The target is a tetratricopeptide repeat protein from Methanosarcina, possibly a single domain of it. Its binding site is largely helical and mixes hydrophobic side chains with basic ones. The binder is an 89-residue miniprotein whose two helices are joined by an acidic loop.

Target sequence: MEKNPKRKTDRTAQKGLPEKVGKEGRKGKAAGKGIDKTRDTAHDRLSKALAAHEKALGKNPEDAAAWAGKAAVFLRHRMYRASLKAIEKALEIEPDDPGYLYEKSFVLLQLDREEDALQALDRLLEINPDSDKAWNLRTSVLCRLISTKKPLLPLKEPLPTTRSLQAPGMQKALCSLVWEVTKMQ

Starting binder sequence: DDERNRLIDEFLEIVDRNQEEFQRQRAEYTELIAAAEAEEDDDDDPDDDPDDDEEDYENELFEEDFVLTDFLEFLRSARRILEDLREDQ

In silico complex, binder last:
């Protein structure tokens, strides 16, 4: 029985779709009606989603959740620089929110800022060391650095994920594999 | 060389097992993402405006697919390296 929160997140999706309250039955019903051949519908959804959060910010500029909501909208539309600015505003208001730190890390990776992403993830894992999502994303950053760095860039130490007693065992094995293969070269 | 090749073969088995599992998980998320995109095209209900959980769900799917894609790319690189090292036999 896997007790890893990363596995719990994946296992929650294993038995059914990742749960969104009240939406499960509609996800199988999107045939026919929702097909829109123009990009005007996507722009309308972006504008509509942003407007709700901007209305909340007009009433309360210190609404961290509204800033994070804008960041999520920008992220979904691949507007990574705008997403980063919005999530950084949320973090100015709530600096230790694990969800905001996670989103910041993910957006930074989309901008090829791996070291900055690791800083936010390390802070997140200090606050919430049981976060499977954070361990998975951290492992992804490290795997990406190994895969895309000059093939012979020596790592100074074993990967941090392999040293952490709290990292999931599969991620430890994966990072250890790359470390050992790199040394064989 | 026999011990080195034996270790390489053990690592290749680990690569194969993880590749199969990650491919299975990614296929699941690919289907979930496609389903979510189809519902997004149909979702013009004004009453859905305050539903932050829907945005979180769609971003979660994207984030998990991103991570699995990185894992699979890494495994492809590791396999190539291991196979090249074994060919020195």

All structures and binding effects here are computed estimates that only experiments could confirm. Each variant is compared with the parent, the best design up to that point. Edited residues belong to the binder, and the partners they touch belong to the target.

The variant N18L+V67I alters both helices. N18, in the first, grazes target M170, while V67, in the second, rests against L137 and S140. In simulations of the complex, this variant binds far more favorably than the starting design, and it becomes the parent. L18 lies against M170, A173 and L174, and I67 keeps the partners of valine in a shifted complex. Replacing a polar amide with leucine plausibly suits this hydrophobic patch, although the two edits cannot be credited separately.

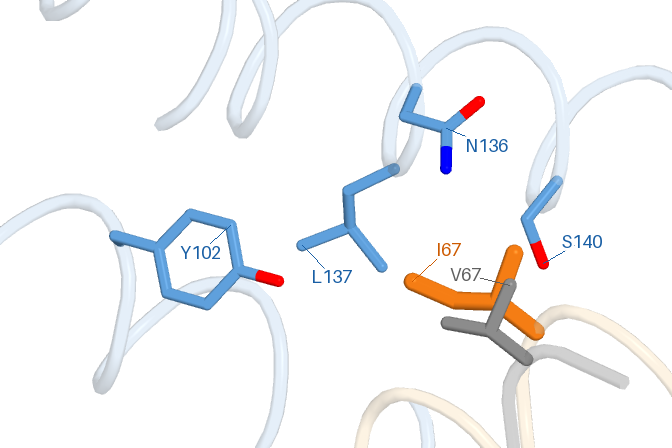
V67I beside target Y102, N136, L137 and S140, with the old side chain gray, the new one orange and target residues blue. Each close-up shows one of several predicted models, with close polar atoms joined by dashes; the text counts only contacts that most of the models share.

D41A+D42A removes two charges at the end of the first helix, where D41 brushes target R45 and D42 brushes R7. The predicted effect is inconsequential, and the parent stays. Neither alanine keeps a lasting contact, which suggests that these glancing interactions contribute little.

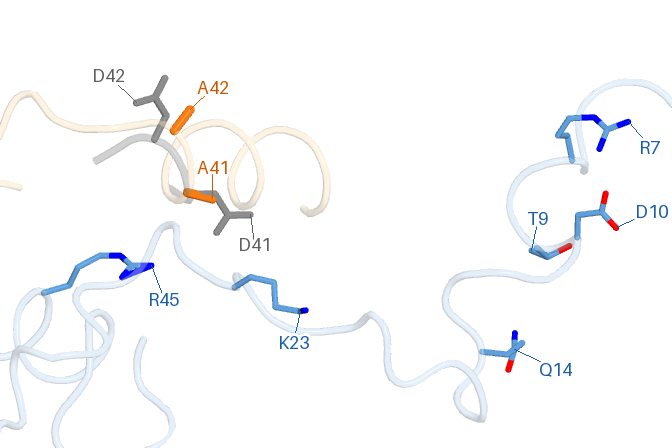
D41A and D42A with target R7, K23, R45 and nearby residues.

A38N+D45E changes a first-helix residue and a loop residue, neither of which consistently touches the target in the parent. Predicted affinity is similar, and the edits are dropped. N38 and E45 also stay free of the target, a likely reason for the indifference.

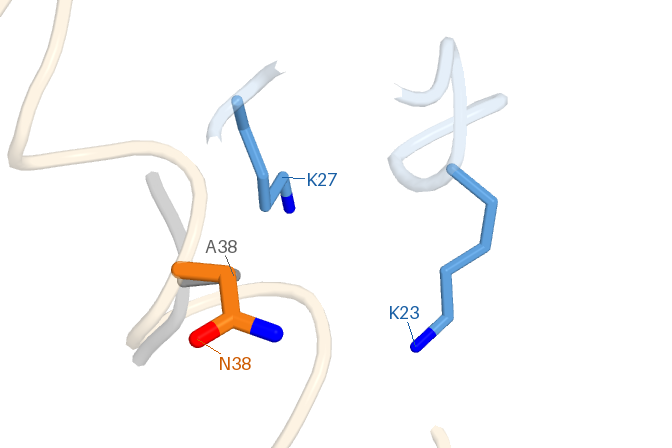
A38N near target K23 and K27, with the old binder superimposed on the new pose.

D41A+D43T pairs the loss of D41, which grazes target R45, with that of loop residue D43, which forms a salt bridge to the same arginine. The calculations indicate a neutral effect on complex formation, so the parent is retained. A41 still skims R45, but T43 loses contact. The bridge may be dispensable, or offset by a new one between binder E55 and target R76.

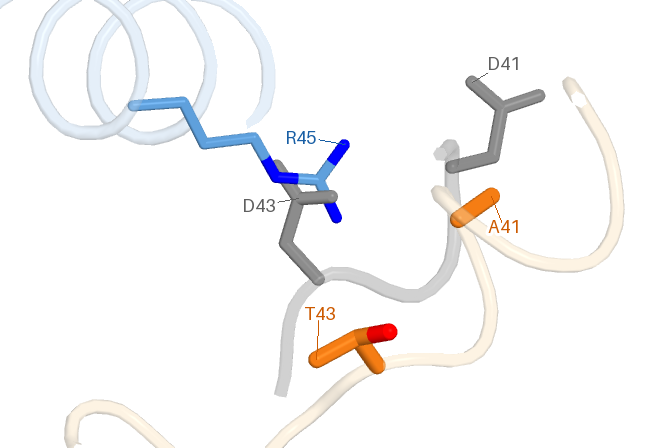
D41A and D43T beside target R45, with the old binder superimposed on the new pose.

In E40P+P46A+I67H+L85Q, the replaced residues are E40, salt-bridged to target R76; P46, free in the loop; I67, against L137 and S140; and L85, against M184. The model suggests lower affinity than before, and the variant is discarded. P40 loses the bridge, A46 remains free, H67 touches L137 and hydrogen-bonds to S140, and Q85 only skims M184. Making two hydrophobic contacts more polar could be costly, as could a proline in a helix, but no single cause is isolated.

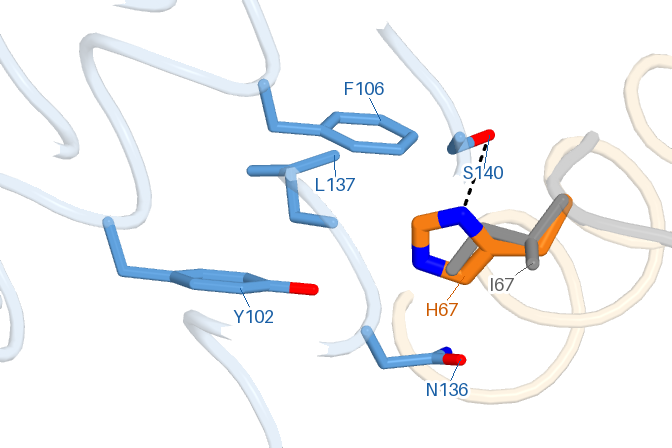
I67H among target Y102, F106, N136, L137 and S140.

E40D+E63M shortens the glutamate that bridges to target R76 and replaces another, in the second helix, that lies against F106. With these edits, the binder is predicted to hold the target more firmly, and the variant becomes the parent. D40 gives up the bridge and grazes R45, while M63 reaches L75, Y102 and F106. A flexible, nonpolar methionine probably suits these neighbors better than a carboxylate does. The gain also suggests that the bridge from position 40 is not essential.

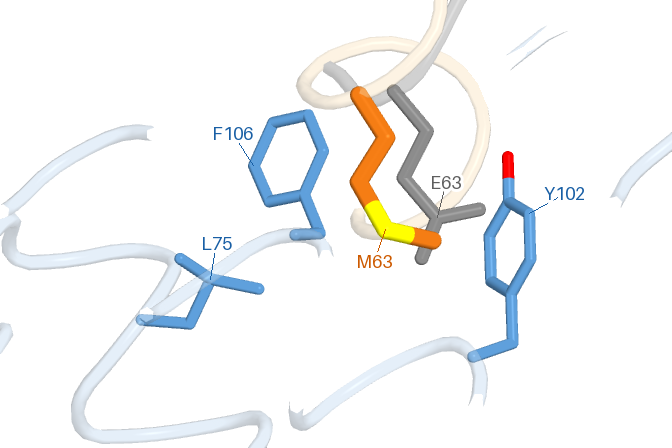
E63M with target L75, Y102 and F106, the old binder superimposed on the new pose.

E21D+Q25R+F62L+L75M spans both helices. E21 touches target M170, Q25 has no regular partner, F62 leans on R76, and binder L75 just reaches L177. In simulations, the variant binds about as favorably as the parent and is not kept. D21 and L62 retain their partners, R25 finds none, and M75 sits more fully against L177. Largely preserved contacts may explain the unchanged result.

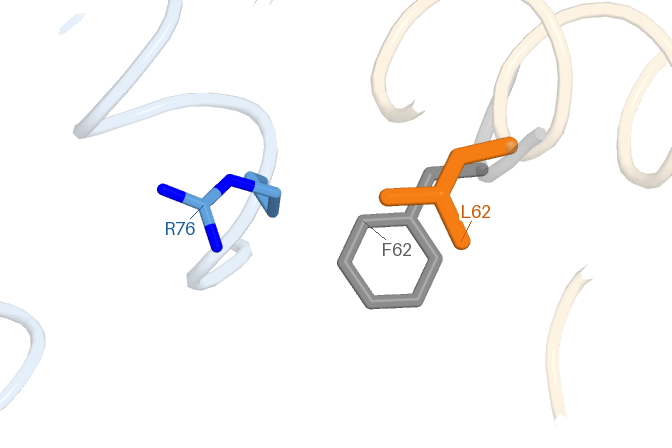
F62L beside target R76.

Y57M+F66H replaces two aromatic residues of the second helix, Y57 against target K20 and F66 against F106. The computed effect is negligible, leaving the parent in place. M57 loses its contact, whereas H66 still meets F106. The K20 contact thus seems expendable, and the histidine ring may stand in adequately for phenylalanine.

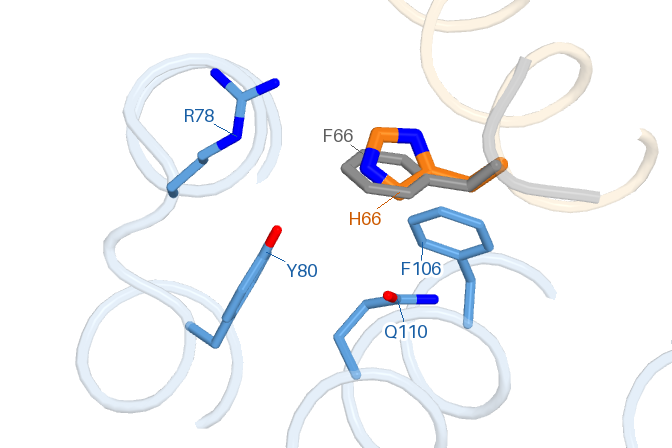
F66H with target R78, Y80, F106 and Q110.

A38Y+I67Y introduces tyrosine at A38, which has no stable partner, and at I67, which sits against target L137 and S140. Predicted affinity is far lower, and the variant is rejected. The model cannot place this binder reliably, so no new contacts can be assigned. A ring may be too bulky at position 67, though a contribution from Y38 cannot be excluded.

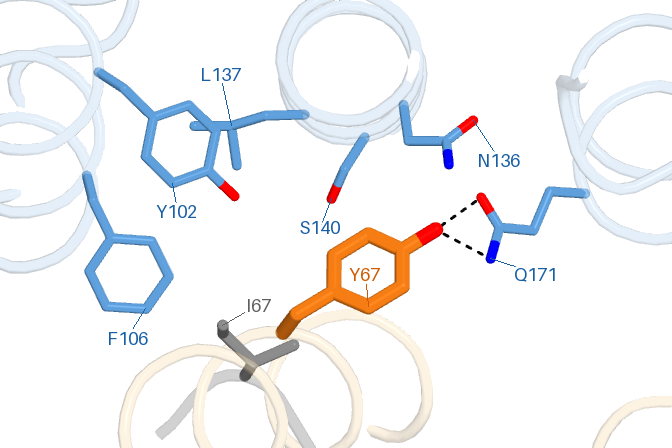
I67Y with target Y102, F106, N136, L137, S140 and Q171.

E55K+L82A edits both ends of the second helix, where E55 hydrogen-bonds to target H53 and L82 lies against M184. The calculations indicate that the pair neither favors nor disfavors the complex, and it is not carried forward. K55 settles alongside R76, A82 loses contact, and the first helix rearranges against the target. Neither original interaction appears indispensable, although new contacts may compensate.

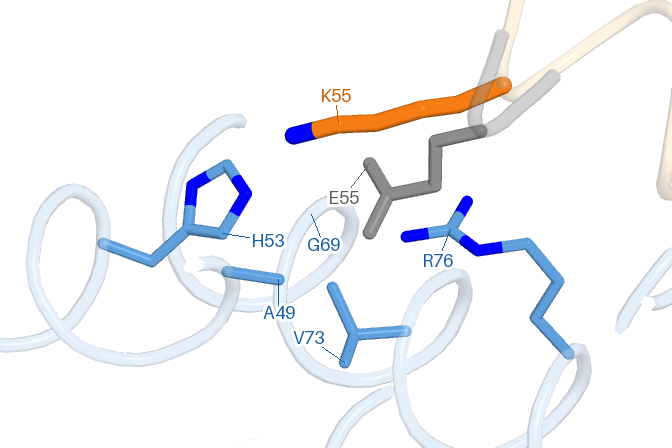
E55K near target A49, H53, G69, V73 and R76.

M63V+I67F shrinks the residue touching target L75, Y102 and F106 and enlarges the one touching L137 and S140. The model suggests that affinity falls far below the parent's, and the edits are abandoned. Again, no reliable bound arrangement emerges. Valine may lack the reach of methionine, but every variant with a ring at position 67 has fared worse, which points to limited room there. Each also carries other edits, so this remains an inference.

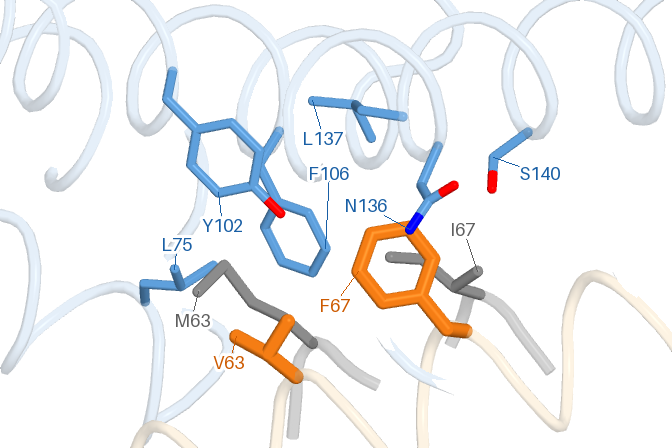
M63V and I67F with target L75, Y102, F106, N136, L137 and S140.

D70N+S77T makes two small changes in the second helix. D70 hydrogen-bonds to target S140 and forms a salt bridge with R144, while S77 grazes S147. The binder is predicted to grip the target more firmly, and this variant becomes the parent. N70 stays against S140 and R144 without the charge, and T77 meets S147 more fully. A neutral amide may be cheaper to bury, and threonine adds a methyl group for packing. The complex also shifts, bringing binder D40 into a bridge with target R76, so the source of the gain is uncertain.

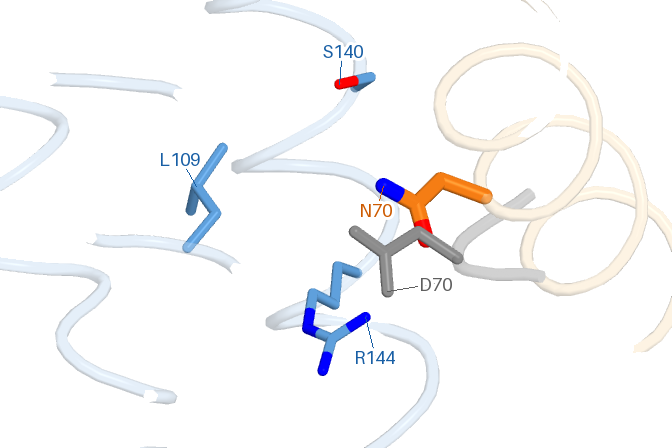
D70N with target L109, S140 and R144.

F62Y+R80D adds a hydroxyl to F62, now against target L75, R78 and F106, and reverses the charge of R80, which has no persistent partner. In simulations, the variant binds about as well as the parent, which is retained. Y62 only brushes R78 and F106, and D80 remains unpaired. The contacts do not explain why this looser fit carries no clear cost.

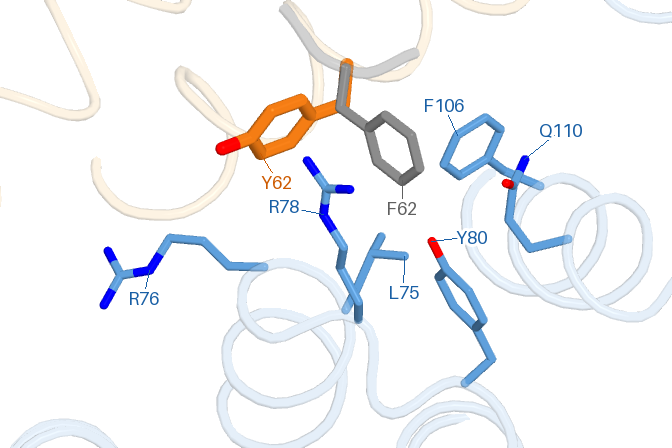
F62Y among target L75, R76, R78, Y80, F106 and Q110.

F22Y+D41A+D52R+E55I again involves both helices. F22 touches target L174, D41 is free, D52 hydrogen-bonds to H53, and E55 lies against V73 and R76. The predicted effect is beneficial, and all four edits enter the parent. Y22 covers M170 as well as L174, A41 stays free, R52 skims H53, A65, A68, G69 and A72, and I55 rests against A72, V73 and R76. Broader nonpolar contact at positions 22 and 55 is a plausible cause. D41A, present in earlier neutral variants, probably contributes little.

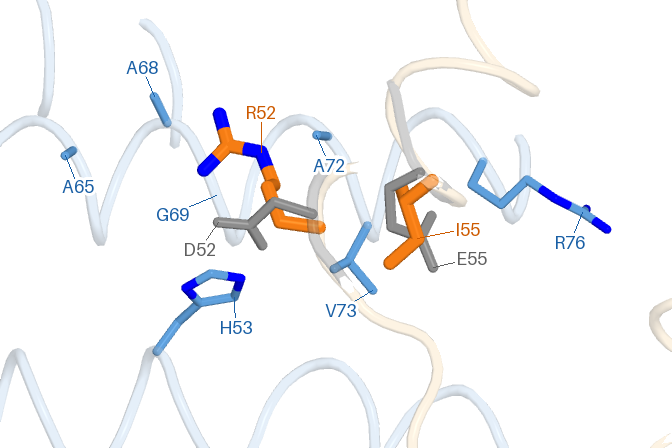
D52R and E55I with target H53, A65, A68, G69, A72, V73 and R76, the old binder superimposed on the new pose.

Q23R+E73D changes Q23, which makes no sustained contact, and E73, which has a backbone hydrogen bond with target S147. Predicted affinity is similar, and the parent stands. R23 remains free and D73 preserves the bond, as might be expected of a main-chain interaction. Binder N70 loses its hydrogen bond to target S140 without evident penalty.

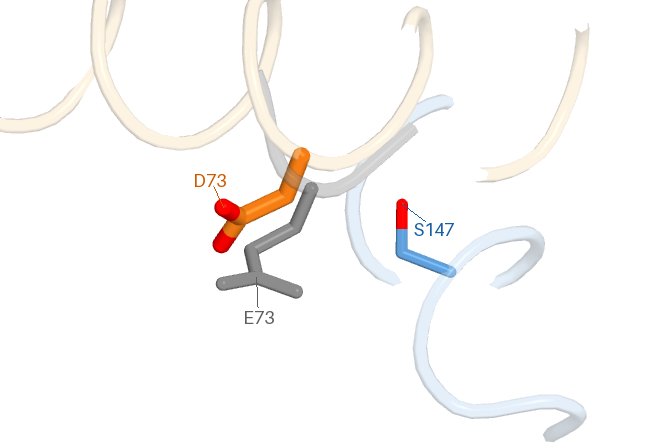
E73D beside target S147.

The best design overall therefore carries N18L+F22Y+E40D+D41A+D52R+E55I+E63M+V67I+D70N+S77T. It is predicted to bind far better than the starting design, with a confidently modelled interface.

Final binder sequence: DDERNRLIDEFLEIVDRLQEEYQRQRAEYTELIAAAEAEDADDDDPDDDPDRDEIDYENELFMEDFILTNFLEFLRTARRILEDLREDQ

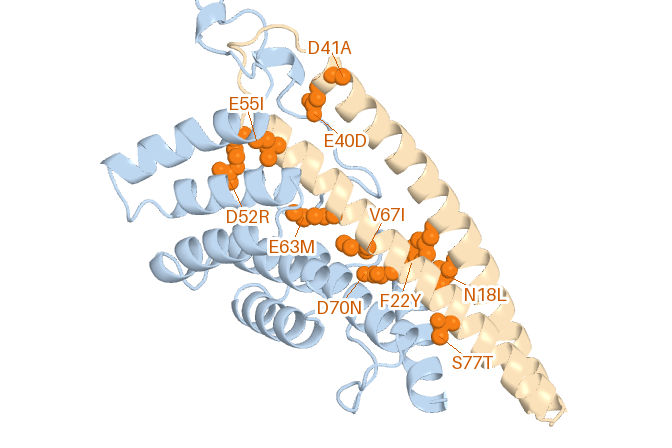
The whole final complex, with the target pale blue, the binder pale orange and side chains that differ from the start as orange spheres.

The predictions favor a largely hydrophobic interface, with the caveat that every edit was tested in combination. On the binder's first helix, they favor leucine at 18 and an aromatic residue at 22 against target M170 and L174, with F11 and V15 covering L177. On the second, they favor isoleucine at 55 against target A72, V73 and R76, methionine at 63 against Y102 and F106, and a branched aliphatic residue at 67 against L137 and S140. Binder F71 and F74, never varied, cover target C143 and L174, while positions 62 and 66 flank target F106 and tolerate some substitution.

Among polar contacts, the favored design places asparagine at 70 beside target S140 and R144, and threonine at 77 beside S147. Its salt bridges to target R45, R76 and K133 complement the basic surface, but removing acidic side chains around the loop has little predicted effect. The predictions argue most clearly against a ring at position 67, and more tentatively against shortening M63, placing proline at 40 or making L85 polar.